Target: a bacterial DUF3574 domain-containing protein, possibly a single domain of it: MREYDLYVPLTYNDGTPIEPEKLGRLKDRLLDAFGGLTFFPQRSEGHWKVGDVAFRDEIVILRVLTADQARARRFFRSLKEELKRELRQEEILIVEKKAQVI

Starting minibinder: SKARELAETLKQIAQIAAENPELRSELAALILEIGEDYSPELGEAGQRYARAAMIRVLNGRPPIPDPDEFFKNQ

Folding the sequences together gives this model.
């Protein structure tokens, strides 16, 4: 069993907000490919404090679990390159971890 | 303070990444692990700080956020 954590920025490099629809489509793609995902932060309780937008969460994590490592690696290698173009990022961080299901 | 300690450590990693751009992805992942190590003391605020630093390092955009400003509203 492998865990894949995809780290998705919420702004372009110039600070412009990335369109929320892009995140929605990304979530849908992960759901379609893997049947489920966990989205972080779940506790955005979320304290929009007065006027301090620059220090709010700049990134979200999309996590999937799968037993099919070969398919997941192919999927995420392709997705990484698409996201670099679509989100105008030099790099997109995806972390693979070994996970033991109890 | 633990917030200062975290920020100083992440500044050192950011400097290494600036001097060694080929290591950005590995150092970005290390930043995230360090932020998790500070969870007992800083809770999610430490993890949020590490994520903000990570994305700057990953994209070659130092400096990392000022810890005094970042943790003021946590």
């Amino acid at each position: 069993m492998r865990e894949y954590d995809l780290y998705v920025p919420l702004t372009y490099n110039d600070g412009t907000p990335i369109e929320p629809e892009k995140l929605g489509r990304l979530k849908d793609r992960l759901l379609d490919a893997f049947g489920g995902l966990t989205f972080f932060p779940q506790r955005s309780e979320g304290h929009w404090k007065v006027g301090d937008v620059a220090f709010r969460d700049e990134i979200v994590i999309l996590r999937v679990l799968t037993a099919d490592q070969a398919r997941a690696r192919r999927f995420f290698r392709s997705l990484k390159e698409e996201l670099k173009r679509e989100l105008r990022q030099e790099e997109i961080l995806i972390v693979e971890k070994k996970a033991q299901v109890i | 303070s633990k917030a200062r300690e975290l920020a100083e450590t992440l500044k050192q990693i950011a400097q290494i990444a600036a001097e060694n751009p080929e290591l950005r992805s590995e150092l970005a992942a290390l930043i995230l692990e360090i932020g998790e190590d500070y969870s007992p003391e800083l809770g999610e605020a430490g993890q949020r700080y590490a994520r903000a630093a990570m994305i700057r390092v990953l994209n070659g955009r130092p400096p990392i956020p000022d810890p005094d400003e970042f943790f003021k509203n946590q």

All structures and outcomes here are computed predictions, and none has been tested by experiment.

## Candidate 1

Q: Would the binder bind better or worse after N59G and R61H?

A: Worse, by prediction. In the parent, here the starting design, N59 on helix 3 hydrogen-bonds to target Q89 and the backbone of E90. Binder R61, in the following loop, bonds to the backbone of target N13. Glycine has no side chain and histidine is shorter than arginine, so both links may suffer. The candidate finds no reliable binding position.

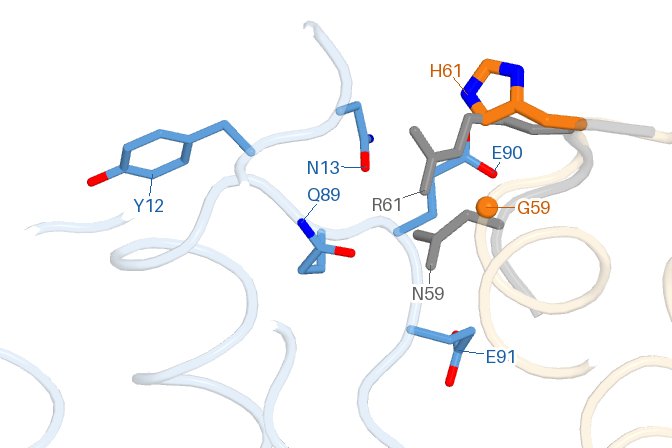
N59G and R61H on the parent's pose near target N13, Q89 and E90, with old side chains gray, new ones orange and target residues blue. Each close-up shows one of several predicted models, with close polar atoms joined by dashes; some don't hold up in repeat predictions, and the text doesn't count them.

## Candidate 2

Q: Does the variant with A29F, A52K, R56Q and F70M retain less affinity than the parent?

A: Yes, it is predicted to retain less. The parent's A29 and A52 graze target L93 and E58 respectively, its R56 forms a salt bridge with E58, and its F70 rests against target F55. Enlarging the alanines may crowd the interface, while glutamine gives up the charge. No dependable complex emerges to separate these effects.

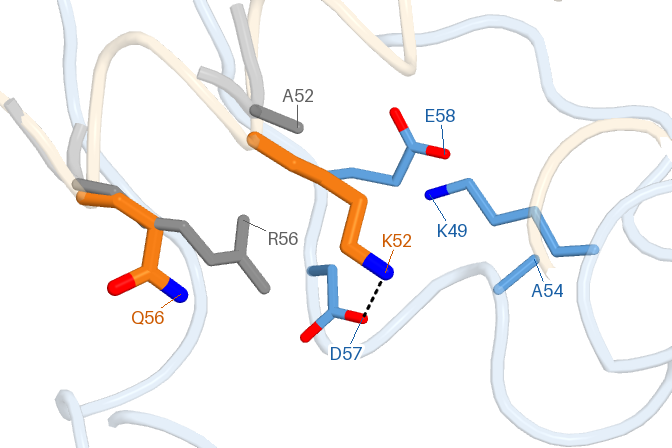
A52K and R56Q beside target D57 and E58.

## Candidate 3

Q: How do T9I, A28G and R51Q alter the interaction with the target?

A: The predicted interaction is enhanced, and this becomes the parent. Binder position 9, on helix 1, has no lasting target contact. G28 still brushes target L93, and Q51 lies against target I59 as arginine did.

Elsewhere, binder A52 settles against target E58 and N59 gains a hydrogen bond to target N13, while the binder's R56 bridge and L58's contact with target L93 lapse. Smaller side chains may let the helices reseat, but no change is isolated.

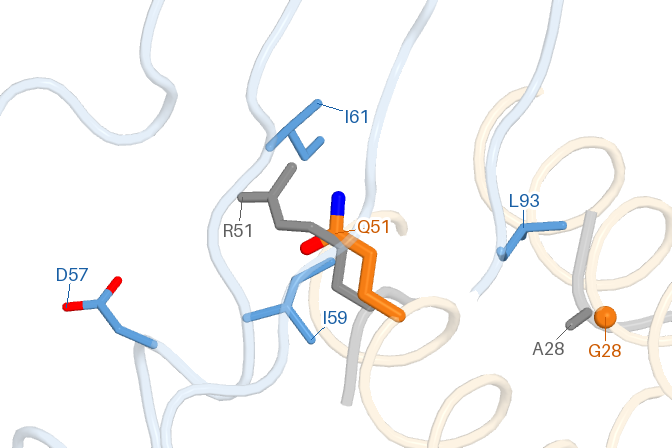
R51Q and A28G with target D57, I59, I61 and L93.

## Candidate 4

Q: Do R48W, M54I, L58R and N59Y make the binder bind better?

A: No, it is predicted to bind far worse, and its placement is uncertain. All four sit on helix 3. The parent's R48 only skims target R56, but M54 nestles against target Y7 and L93, L58 meets E91, and N59 bonds to N13, Q89 and E90. Branching, charge and bulk along this closely fitted face probably disrupt it.

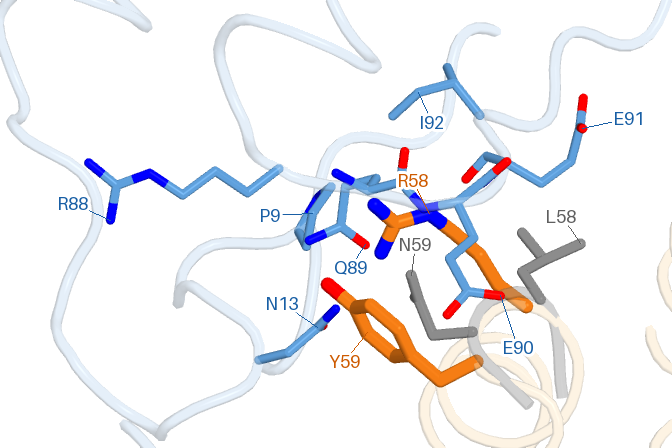
N59Y and L58R on the parent's pose near target N13, Q89, E90 and E91.

## Candidate 5

Q: Is the variant with A29M, M54I, I55K and E69A predicted to be the better binder?

A: No, predicted worse, with no settled binding mode. The parent's I55 covers target P9 and I59, a nonpolar patch likely to disfavor lysine's charge. Isoleucine may also lack the reach of binder M54 toward target Y7 and L93. Binder A29 and E69 had only glancing contacts.

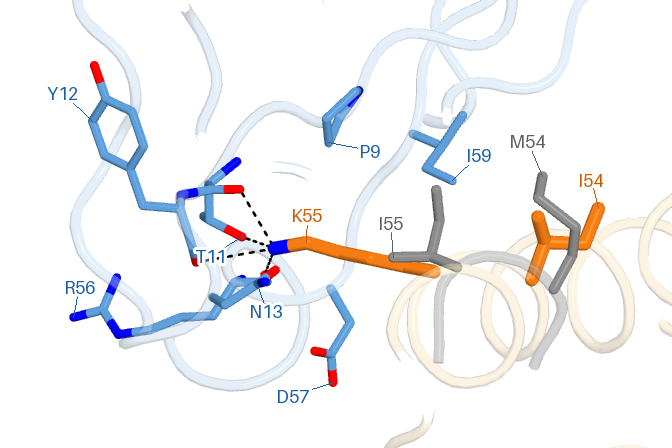
I55K and M54I near target P9, D57 and I59.

## Candidate 6

Q: Is the variant with L32F, R48N and A52G worse at binding than the parent?

A: Yes, far worse in the prediction, which cannot place it reliably. Binder L32, on helix 2, leans on target Y7, where a rigid phenyl ring may not fit. Glycine removes the methyl group that binder A52 sets against target E58 and could loosen helix 3. Binder R48 had little contact to lose.

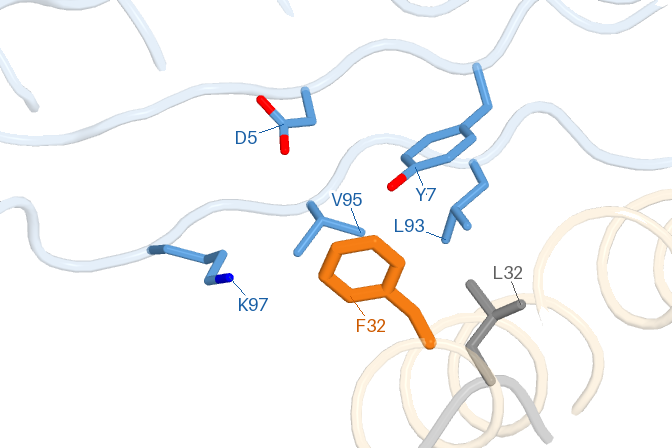
L32F beside target Y7, L93 and V95.

## Candidate 7

Q: Would binding be better or worse after R24W, Q51H, N59L and R61I?

A: Far worse, according to the computation. Tryptophan cannot keep binder R24's salt bridge with target E90, and leucine and isoleucine lack the polar side chains that binder N59 and R61 offer the target loops. Histidine also puts a ring where binder Q51 meets target I59. The lost polar links are a plausible cause, though no trustworthy structure shows it.

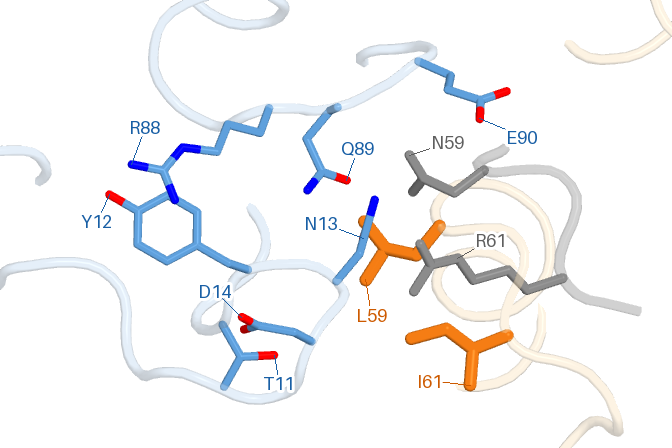
N59L and R61I on the parent's pose near target N13, Q89 and E90.

## Candidate 8

Q: Does the I55M, L58R variant retain less affinity than the parent?

A: Yes, far less is predicted, and its docking is unresolved. Methionine keeps binder position 55 nonpolar but changes the shape presented to target P9 and I59. Binder L58 lies against target E91, so arginine might seem a natural partner, but target L93 is also close and may prefer a compact nonpolar neighbor. Either change could be responsible.

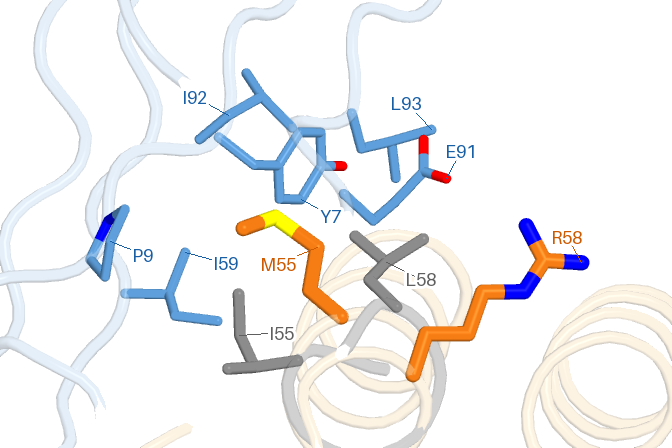
I55M and L58R with target P9, I59, E91 and L93.

## Candidate 9

Q: How do L32F, R48N and Q74Y alter the interaction?

A: The modelled interaction is greatly diminished, leaving no clear arrangement. The parent's terminal Q74 only grazes target F55, and its R48 only grazes target R56. L32F and R48N recur from candidate 6, so suspicion falls on that pair, especially on disturbing the leucine next to target Y7.

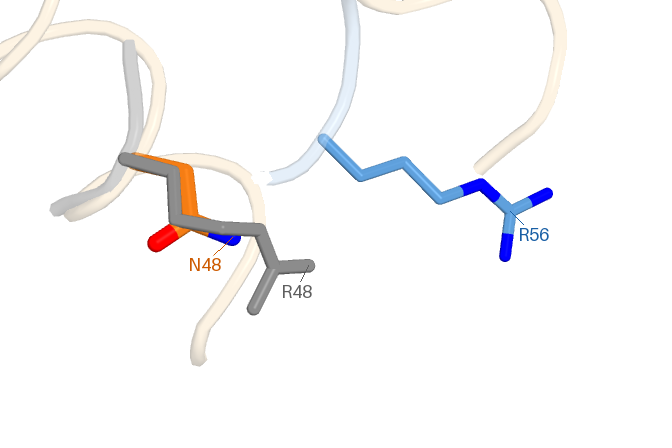
R48N on the parent's pose beside target R56.

## Candidate 10

Q: Does A29E make the binder bind the target better?

A: No, it is expected to bind worse, and it docks in no definite way. Binder A29, on helix 2, lightly touches target L93. Glutamate brings size and charge to that nonpolar spot. Phenylalanine and methionine here also belonged to weaker predictions, which suggests limited room.

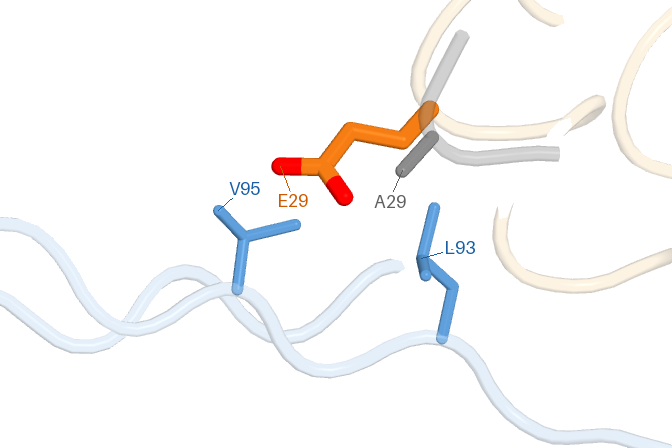
A29E next to target L93 and V95.

## Candidate 11

Q: Is the R61E variant predicted to be the better binder?

A: Yes, predicted better, and it is carried forward. Binder E61 loses arginine's hydrogen bond to the backbone of target N13, but stays against that residue and forms a salt bridge with target R56. Turning a like charge into an opposite one probably helps.

The binder shifts, its Q51 bonding to target Q42 and its A52 moving from target E58 to D57. The gain comes despite binder R24 leaving target E90, binder I55 leaving target P9, and the two chains' R56 residues drawing close.

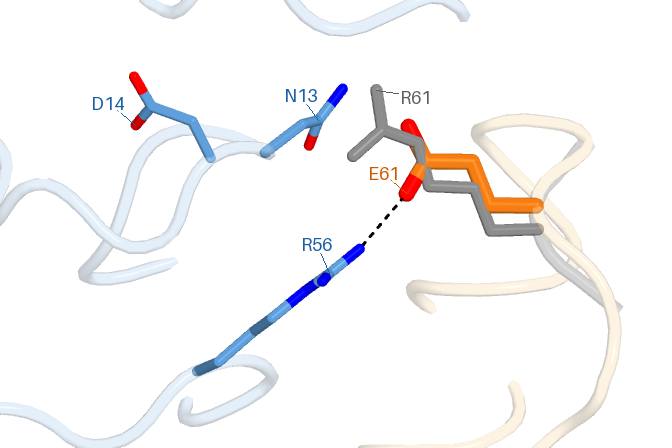
R61E with target N13, D14 and R56.

## Candidate 12

Q: Is the N59K, P62T variant worse at binding than the parent?

A: No, it is computed to be better and takes over as parent. Binder K59 trades asparagine's hydrogen bonds to target N13, Q89 and E90 for bonds to the side chain and backbone of target T11, while still touching N13. Lysine's reach may suit this loop, although T62, which has no stable target contact, could contribute indirectly.

Binder R24 regains target E90, and binder I55 contacts target P9 and D57. The two R56 residues separate, and the bond to target Q42 goes.

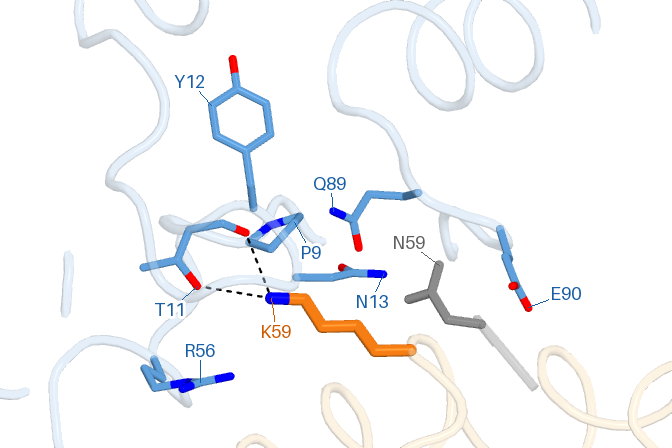
N59K among target T11, N13, Q89 and E90.

## Candidate 13

Q: Would the binder fare better or worse after R48Q, L58Y and E69R?

A: Far worse, as modelled, with no convincing complex. Glutamine should relieve the repulsion between binder R48 and target R43, and binder E69 has no regular partner. That leaves tyrosine as the likeliest problem, since it may not fit where binder L58 tucks against target E91 and L93.

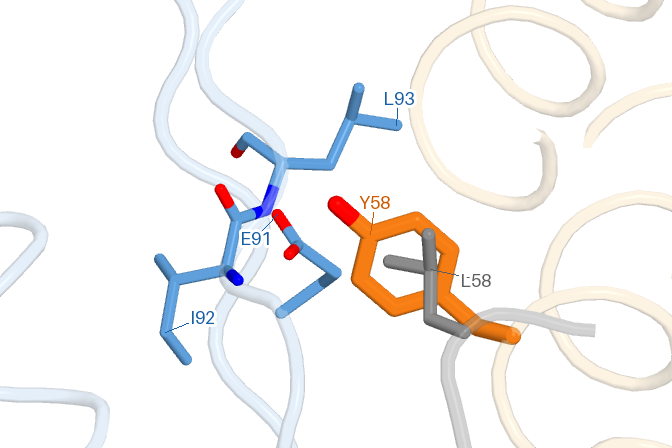
L58Y beside target E91, I92 and L93.

## Candidate 14

Q: Does the L32G, E69M variant retain less affinity than the parent?

A: Yes, it is predicted to retain far less. Binder G32 loses leucine's contact with target Y7, and the binder moves. Its M69, on helix 4, now touches target A54, and its E36 pairs with target K97. These additions apparently cannot offset the lost hydrophobic contact, and glycine may also weaken helix 2.

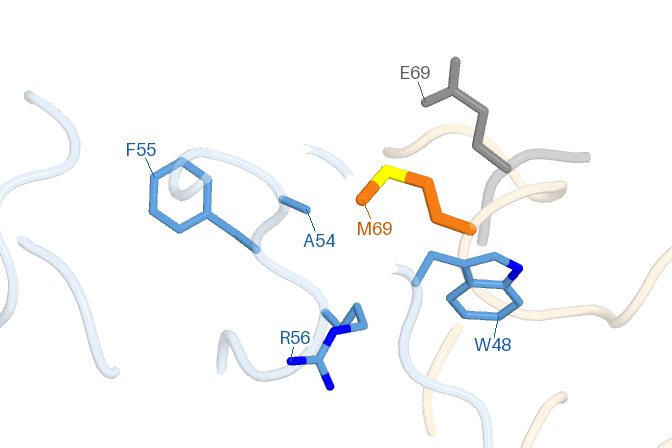
E69M near target A54 and F55, with the parent laid onto the candidate's pose.

## Candidate 15

Q: How do L32V, L58P and K59Q alter the interaction?

A: It is sharply diminished in the prediction, and no reliable placement remains. Valine shortens the binder's reach toward target Y7, and glutamine may fall short of target T11. Proline removes the leucine against target E91 and L93 and is likely to distort the end of helix 3.

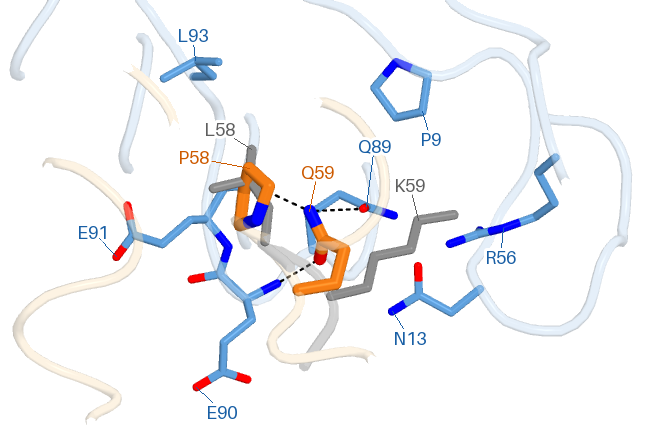
K59Q and L58P near target N13, E91 and L93.

## Candidate 16

Q: Do A18R, Q51N, K59I and E69A make the binder bind better?

A: No, predicted binding is far worse, and the complex is ill defined. Binder A18 and E69 have no persistent target contacts, which points to the other changes. Isoleucine cannot supply binder K59's hydrogen bonds to target T11, and asparagine may be too short to reach target I59 from binder position 51.

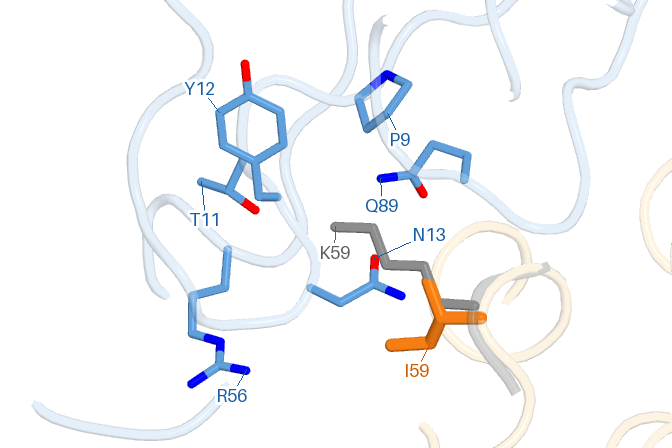
K59I on the parent's pose near target T11, Y12 and N13.

## Candidate 17

Q: Is the variant with K11Q, Q12E, P63E and P67V predicted to be the better binder?

A: Yes, predicted better, so it becomes the parent. These binder positions lie in helix 1, the loop after helix 3, and helix 4, and none holds a target contact before or after. Binder E36 gains a salt bridge with target K97, but that also appeared in candidate 14, so the contacts do not fully explain the gain.

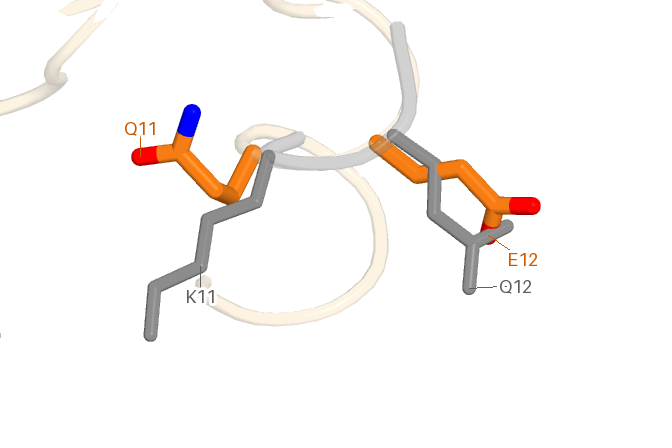
K11Q and Q12E, with no target residue near enough to draw.

## Candidate 18

Q: Is the variant with G28A, L32D, Q51N and K59I worse at binding than the parent?

A: Yes, far worse by prediction, with its position undetermined. Aspartate puts a charge where binder L32 meets the ring of target Y7. Q51N and K59I again threaten the contacts with target I59 and T11. Restoring alanine beside target L93 is mild, but its effect cannot be separated.

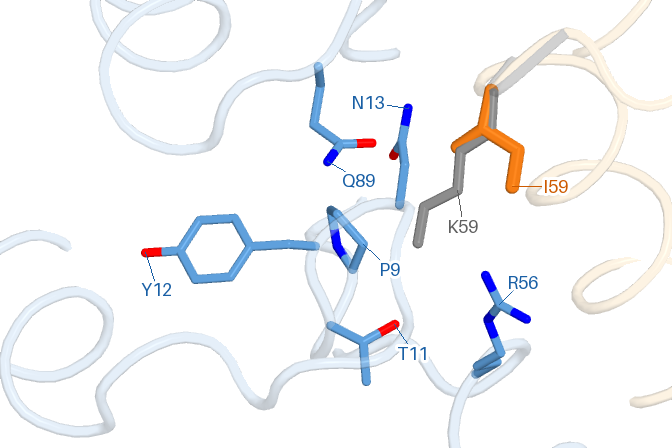
K59I on the parent's pose with target P9, T11 and N13.

## Candidate 19

Q: Would the binder bind better or worse after Q51L and R56P?

A: Far worse, the prediction says. Binder L51 contacts target Y7 and Q42 instead of I59, and P56 loses arginine's salt bridge with target D57. The binder shifts, with its E36, A52 and I55 leaving target K97, D57 and P9 respectively. Proline probably bends helix 3, though leucine may share responsibility.

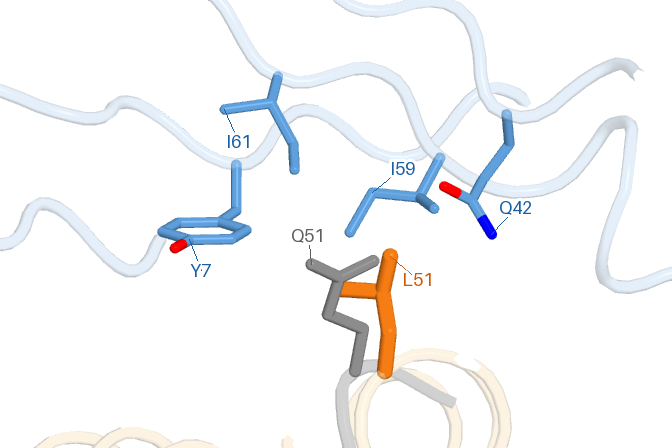
Q51L with target Y7, Q42, I59 and I61.

## The resulting design

The best design overall is candidate 17, which also carries the changes from candidates 3, 11 and 12. It is predicted to bind far better than the start, through a confidently modelled interface.

Final sequence: SKARELAEILQEIAQIAAENPELRSELGALILEIGEDYSPELGEAGQRYAQAAMIRVLKGETEIPDVDEFFKNQ

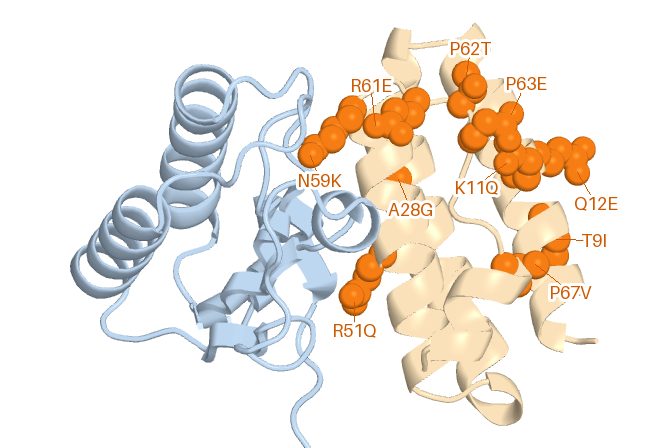
The final complex, with the target pale blue, the binder pale orange and side chains that differ from the start as orange spheres.

## What the target wants

The predictions favor a closely fitted nonpolar center on binder helices 2 and 3: L32 and M54 against target Y7, I55 against P9 and I59, and M54 and L58 against L93. They also favor glutamine at binder position 51, beside target I59, and small residues at binder positions 28, 29 and 52.

Around that center, they favor complementary polar groups. Binder R24, E36 and R56 pair with target E90, K97 and D57, while binder S25 and K59 hydrogen-bond to target E91 and T11. Glutamate is preferred to arginine at binder position 61, near target R56, although that salt bridge is not among the final design's main contacts.

The predictions disfavor reshaping or charging the central hydrophobic residues, enlarging binder A29, putting proline in helix 3, and making binder position 59 nonpolar. Only A29E and R61E were tried alone, so the other preferences are inferred from contacts and grouped changes.